# Mutating an antibody Fv against an ArsR-family regulator

## The starting interface

The target was a bacterial helix-turn-helix transcriptional regulator of the ArsR family.

Target sequence: MDFDKTKNYAREAEILKALGHPVRLKIVAGLLSETCNVKKIWECLELPQATVSQHLALLKSKGIIEGHRTGVEVFYTVISDDARRIVQAVFQLSNPL

Starting Fv: VH: QVQLVQSGAEVKKPGSSVKVSCKASGGIYRIIYLSWVRQAPGQGLEWMGWIKLLRGTANYAQKFQGRVIITADESSNTAYMELNSLKSEDTAVYYCAKLRLNFDFSTFKFSFDGFSIWGQGTMVTVSS VL: DIVLTQTPLSLPVSLGDQASISCRSSQSLEDNNGNTNLHWYLQKPGQSPKLLIYKVSNRYSGVPDRFSGSGSGTDFTLKISRVEAEDLGVYFCSQYRGYTPITFGAGTKLELK

The two are predicted to dock like this:
């Protein structure tokens, strides 16, 4: 892999900083799974909805996740490939193939 | 919930190519791993490869490496499988299938929980 | 590649019979996370496969409790306690242990005597 000498890696550093929280790591892992949405995530983490919503807002503001409206619900997906790879490595997805 | 709707049956000559589409009603963003699996008449199932969505890469079974191309168009919610240099033994029903990725919050581990949703299949017949 | 061998290839039954289908893998399906990614599908005539059992023994949503899966290591079994007409078709096991391709057994046709 050749580094572009003009690249400052600020974006990658912001992603790492946003993921540098145990709750946000677990939220992103849950969103990479089809078994959890926003409601299920606070239940899965056993945290207040307001606490999880603050973390979701931060992840969204950093471009890590994107909301998709389905009626009254918002379905979040992970849109950062770097965040996906980091979280999957942290939680040891057994085969990327 | 997402549904997978595939393009119609095709008849092809040996040496040609086929491109089968798989539209994800309800949004392709609901799929993390989309696989292509084929079934020759009277035979079992054979995994061809998958693509990681969104913005992921494709990986192929060794047997199909170099002949198969799996892609997705997020704007149309459609994935594609293209199989080149067709032979008579490529006559089969081709399925797209969503592989279920689960994260267990009690163990903090991922697992692959099987193919939860399948397209209806696309018959591709290769004959002279 | 991991080979899955199903027996029998054809299983004639009467409605109400108990049925048992075996799947044997060429190597252990237990991964480093302790998961055993062995799954069972039913394919009815003219239809795509449908997930029945995932990770050896977990019934997928909507699957009746007359279906059960068991096994470990290399030897796995799908049982149907009382066969009903809608259970007829071809049963496939499949595996994804990791870092090898996904593979399927050849299938077991459950059919009326």

All structures and effects on binding here were a model's predictions, presumably reasonable but never measured. Numbering is sequential along each chain. Binder residues are marked VH or VL, and unmarked residues are the target's.

CDR-H3 made most of the starting contacts. VH Phe103, Phe108 and Phe110 gathered around the target's Phe91, while VH Phe105 lay against Lys26, Gly30, Cys36, Cys44 and Leu45. VH Lys98 and Arg100 formed salt bridges with Glu34. VH Tyr29 rested on His68, Phe75 and Thr77, and VL reached the C-terminal tail. Each candidate was built from and compared with the template, the best design up to that point.

## The heavy-chain loops and their neighbours

The VH Leu54→Phe + VH Gly56→Tyr + VL Asp31→Gly candidate was predicted to underperform the template in binding. VH Leu54 had touched Ile79 and hydrogen-bonded to Arg84 through its backbone; phenylalanine only leaned on Arg84. The other two positions lost faint contacts, so the added rings seemed to offer little.

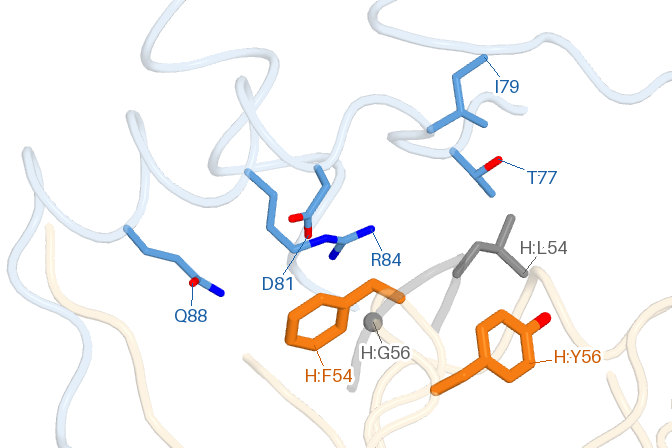
VH Leu54→Phe and VH Gly56→Tyr near Ile79, Asp81 and Arg84, with old side chains gray, new ones orange and target residues blue. Throughout, dashed lines are the polar contacts of just the one model drawn; only those that persist from model to model count as bonds in the text.

For VH Phe108→Lys + VH Ser111→Leu, predicted binding strength grew. VH Lys108 kept the Phe91 contact but left Lys26, and VH Leu111 grazed Ser94. The pose shifted, bringing VH Tyr33 and Trp50 onto Leu93 and VH Ile32 onto Gln88, while VH Tyr29 left its patch. The new seating may have mattered more than either side chain. This became the template.

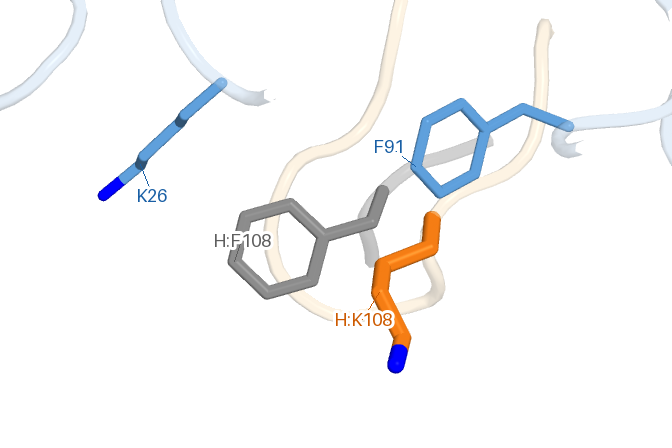
VH Phe108→Lys with Lys26 and Phe91.

Introducing VH Tyr33→Asp + VH Leu101→Arg gave a steep decline in predicted binding. VH Asp33 lost the tyrosine's contact with Leu93, plausibly because a short, charged side chain is a poor partner for leucine. VH Arg101 kept the backbone hydrogen bond to Glu34 but added no salt bridge.

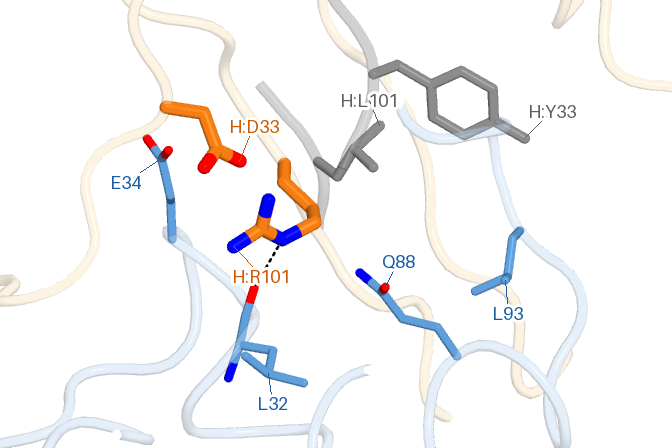
VH Leu101→Arg and VH Tyr33→Asp with Leu32, Glu34, Gln88 and Leu93.

The VH Arg30→Gly + VH Asn102→Gly candidate outperformed the template in predicted binding. VH Arg30 had made only glancing contacts. VH Gly102 gave up hydrogen bonds to Ser33 and Thr35, but the backbone of VH Phe103 switched its bond from Ser33 to Thr35, and VH Tyr29 regained Thr77. Glycine's flexibility may have let the loop settle. Both mutations were carried forward.

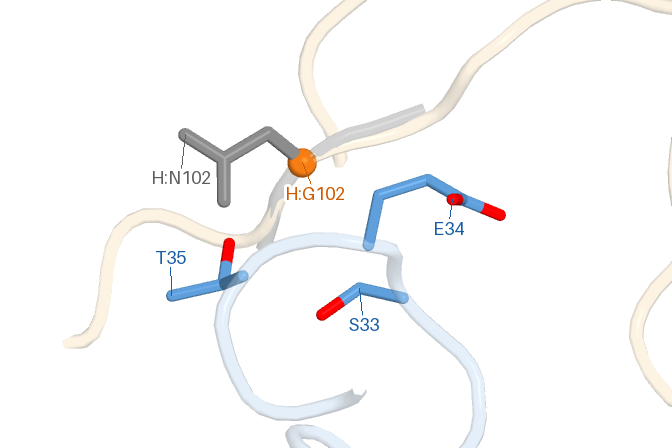
VH Asn102→Gly beside Ser33, Glu34 and Thr35.

## The target's C-terminal tail

For VH Phe110→Arg + VL Tyr99→Ile, predicted binding strength shrank sharply. VH Phe110 had contacted Leu32, Ser33 and Phe91 through Leu93, pairing its backbone with Gln92 and Ser94. Arginine held only Leu93 and Ser94, and the pose moved, suggesting that a charge suited this largely nonpolar site poorly. VL Ile99 also lost the tyrosine's hold on Asn95 and Pro96.

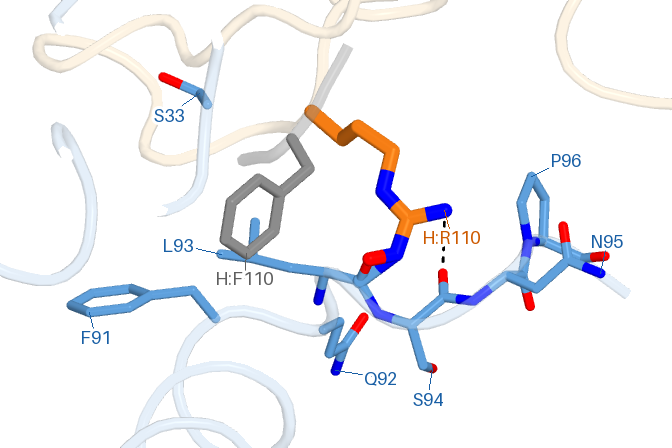
VH Phe110→Arg with Ser33 and the stretch from Phe91 to Pro96.

Introducing VH Lys108→Pro + VL Tyr96→Leu + VL Tyr99→Gly improved predicted binding. VH Pro108 stayed against Phe91. VL Leu96 lost Leu97 but bonded to Asn95 through its own backbone, and VL Gly99 traded the tyrosine's contacts for a backbone bond to Pro96. VH Tyr29 recovered His68 and Phe75. Smaller VL side chains may have made room for the tail, and proline may have stiffened CDR-H3. All three entered the template.

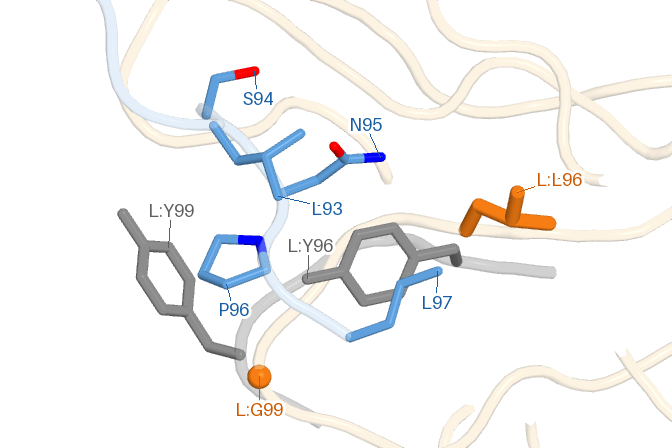
VL Tyr96→Leu and VL Tyr99→Gly along the tail from Leu93 to Leu97.

## The aromatic residues of CDR-H3

The VH Phe103→Leu + VH Phe110→Gly + VH Phe112→Tyr candidate was predicted to bind far more weakly than the template, and no reliable pose emerged. VH Phe103 and Phe110 had both covered Ala29 and Phe91, while VH Phe112 had met Leu93 and Leu97. Removing two rings probably hollowed out the hydrophobic core.

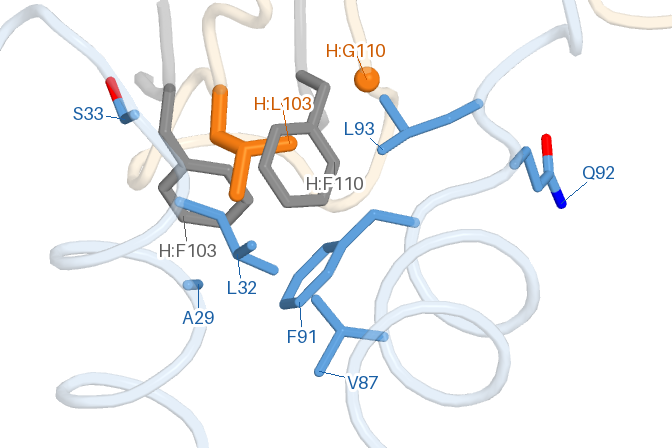
VH Phe110→Gly and VH Phe103→Leu around Ala29, Leu32, Val87 and Phe91.

For VH Tyr29→Gln + VH Phe110→Lys + VL Ser61→Asn, expected binding strength fell steeply. The model could not place the Fv with confidence. Lysine likely fitted badly where the ring had met Val87, Phe91 and Leu93, though the aromatic contact with Phe75 was altered too. VL Ser61 had only brushed Val38.

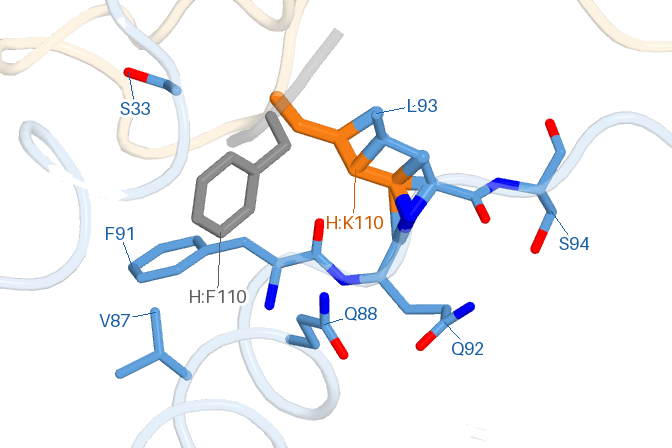
VH Phe110→Lys near Val87, Gln88, Phe91 and Leu93.

Introducing VH Phe105→Asn + VH Phe112→His + VL Asp31→Glu brought a large predicted decline, again with an uncertain pose. Polar residues replaced the rings that had covered Gly30, Cys36 and Leu45 on one side and Leu93 and Leu97 on the other, presumably weakening both patches. VL Asp31's hydrogen bond to Ser94 may also have suffered.

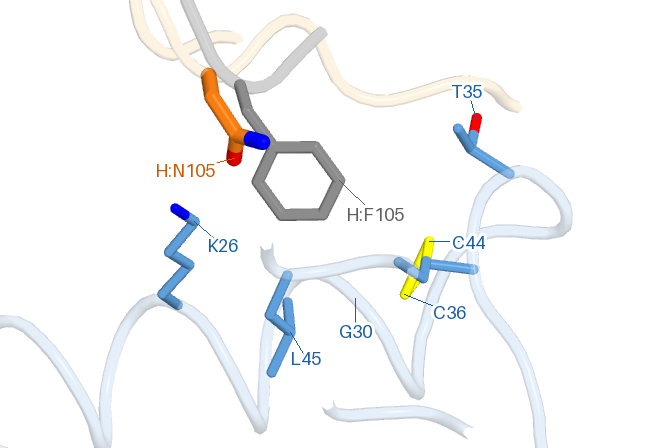
VH Phe105→Asn among Lys26, Gly30, Cys36 and Leu45.

The VH Tyr29→Trp + VH Phe110→Asp candidate fell far short of the template in predicted binding and had no dependable pose. Burying a carboxylate beside Phe91 and Leu93 would be costly, although the larger ring facing Phe75 could have contributed.

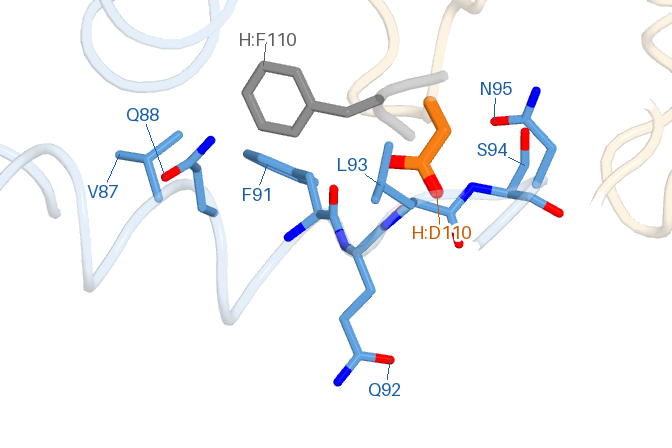
VH Phe110→Asp, laid onto the template's pose, with Val87, Phe91 and Leu93.

For VH Phe110→Tyr + VH Leu111→Asn + VL Asn33→Ser, predicted binding strength stayed about the same. Tyrosine kept most of the ring's contacts and both backbone pairings, lost Leu32 and Gln88, and hydrogen-bonded to the backbone of Ala29. VH Asn111 bonded to Ser94, while VL Ser33 loosened its contact there. The site apparently accepted either ring, and the template was unchanged.

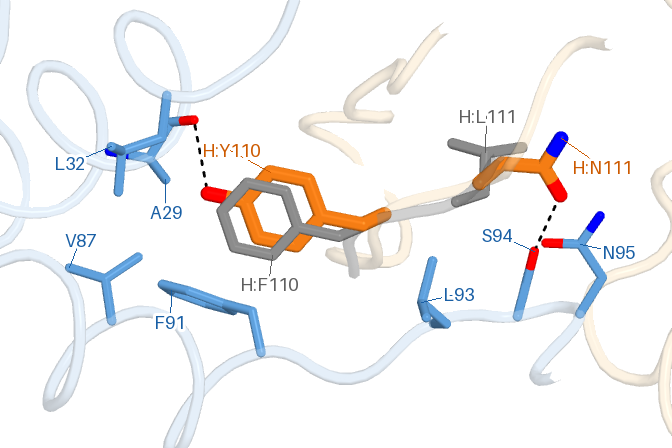
VH Phe110→Tyr and VH Leu111→Asn with Ala29, Phe91, Leu93 and Ser94.

## The rim of the interface

Introducing VH Arg55→Pro + VH Ser116→Thr + VL Leu96→Val caused a large drop in predicted binding. Proline removed the salt bridge to Asp81, VH Thr116 lost a faint touch on Glu34, and VL Val96 lost the backbone bond to Asn95. VH Phe110 also stopped pairing with Ser94. New tail contacts from VH Trp47 and Trp50 apparently did not compensate.

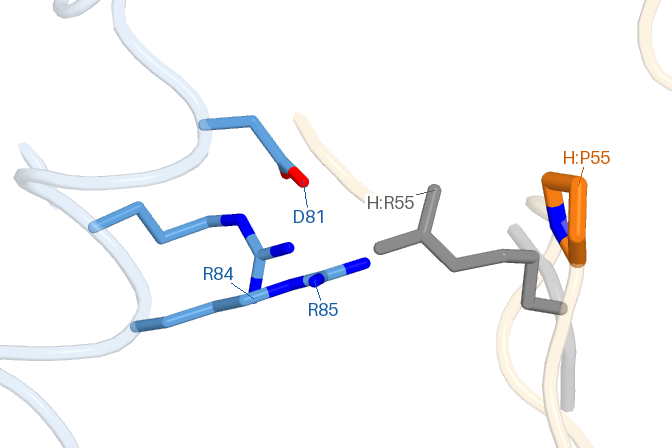
VH Arg55→Pro with Asp81, Arg84 and Arg85.

The VH Arg55→Tyr + VH Leu99→Asn + VH Arg100→Lys candidate underperformed the template in modelled binding. VH Tyr55 merely skimmed Ala89, VH Asn99 left Leu97, and VH Lys100 lacked arginine's hydrogen bond to the Glu34 backbone. Both replacements of VH Arg55 thus lost Asp81, suggesting the bridge was useful despite the like charge of nearby Arg85.

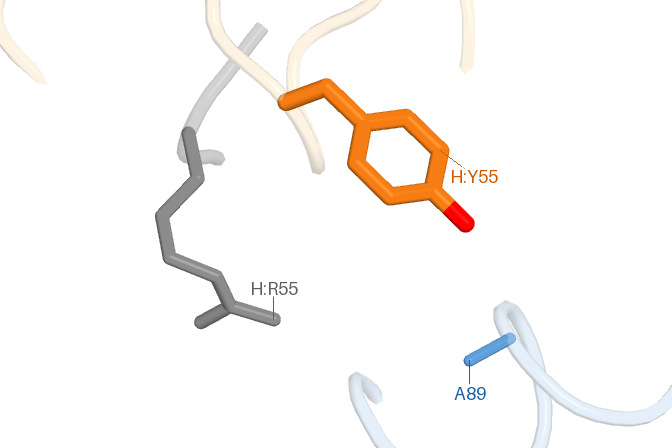
VH Arg55→Tyr near Ala89, with the template laid onto the new pose.

For VH Pro108→Tyr + VL Leu96→Tyr + VL Arg97→Leu, predicted binding strength shrank greatly. VH Tyr108 added Lys26 to its Phe91 contact, VL Tyr96 regained Leu97, and VL Leu97 only grazed Asn95. Elsewhere, VH Tyr29 lost His68 and Phe75, and VH Ile31 lost Arg84. These exchanges did not clearly explain so large a fall.

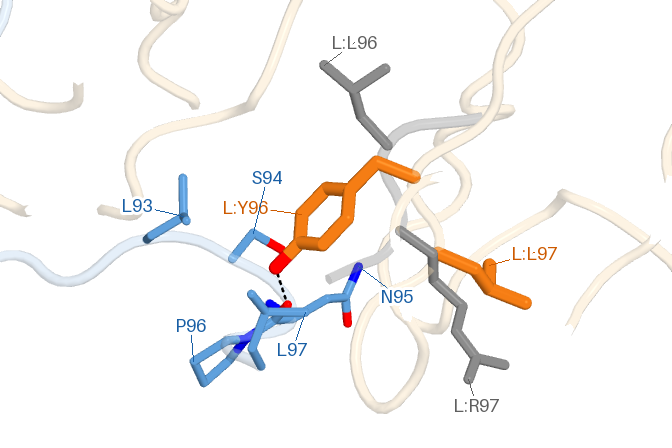
VL Leu96→Tyr and VL Arg97→Leu beside the tail from Leu93 to Leu97.

## The face around Ala29 and Glu34

Introducing VH Tyr29→His + VH Lys98→Val + VH Phe103→Leu gave a severe decline in predicted binding and left the pose unresolved. Valine could not replace the salt bridge to Glu34, leucine probably covered Ala29 and Phe91 less well, and histidine offered Phe75 a smaller ring. Their separate effects remained unknown.

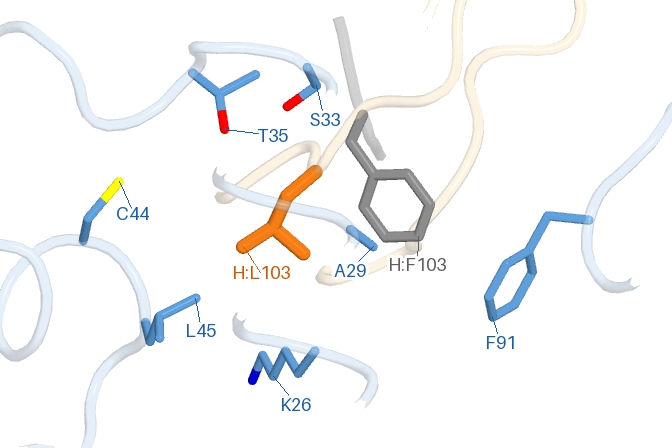
VH Phe103→Leu with Lys26, Ala29, Thr35 and Phe91.

The VH Leu99→Ala + VH Phe103→Asn + VH Phe105→Trp candidate was predicted to bind far worse than the template, with no trustworthy placement. Alanine shortened the side chain that had reached Leu97, and asparagine put a polar group where a ring had met Phe91. Tryptophan may have been too bulky beside Gly30 and Leu45.

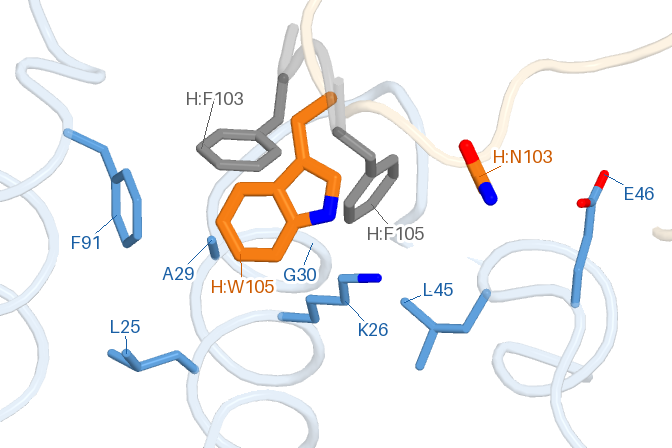
VH Phe105→Trp and VH Phe103→Asn near Lys26, Ala29, Gly30, Leu45 and Phe91.

## What the target wants from a binder

The best design carried VH Arg30→Gly + VH Asn102→Gly + VH Phe108→Pro + VH Ser111→Leu + VL Tyr96→Leu + VL Tyr99→Gly. Its interface was modelled confidently, and its predicted binding was far better than the starting design's.

Final Fv: VH: QVQLVQSGAEVKKPGSSVKVSCKASGGIYGIIYLSWVRQAPGQGLEWMGWIKLLRGTANYAQKFQGRVIITADESSNTAYMELNSLKSEDTAVYYCAKLRLGFDFSTPKFLFDGFSIWGQGTMVTVSS VL: DIVLTQTPLSLPVSLGDQASISCRSSQSLEDNNGNTNLHWYLQKPGQSPKLLIYKVSNRYSGVPDRFSGSGSGTDFTLKISRVEAEDLGVYFCSQLRGGTPITFGAGTKLELK

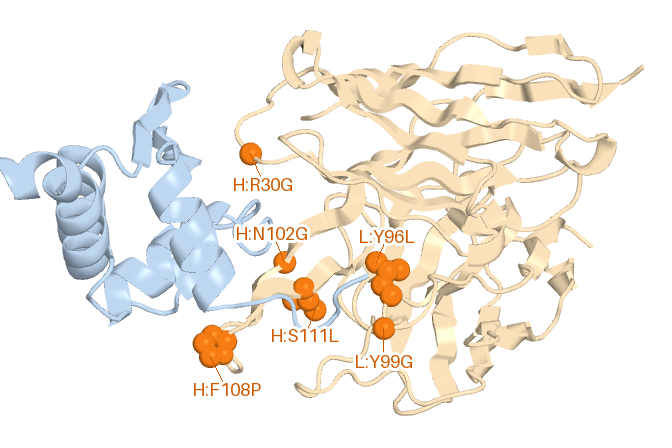
The final complex, with the target pale blue, the binder pale orange and side chains that differ from the start as orange spheres.

No mutation was tested alone, so the preferences are inferences. The predictions favored an aromatic CDR-H3 core: phenylalanine at VH 103, 105 and 112, and phenylalanine or tyrosine at VH 110, covering Ala29, Leu45, Phe91 and Leu93. Around it, they favored VH Lys98 and Arg100 at Glu34, VH Arg55 at Asp81, and VH Tyr29 at Phe75. Glycine at VH 102, proline at VH 108, and leucine and glycine at VL 96 and 99 suited a fit in which the binder's backbone bonded to Thr35 and the tail.

The predictions argued against charge or glycine at VH 110, smaller or polar replacements for the core rings, giving up the salt bridges, and adding bulky rings at the rim.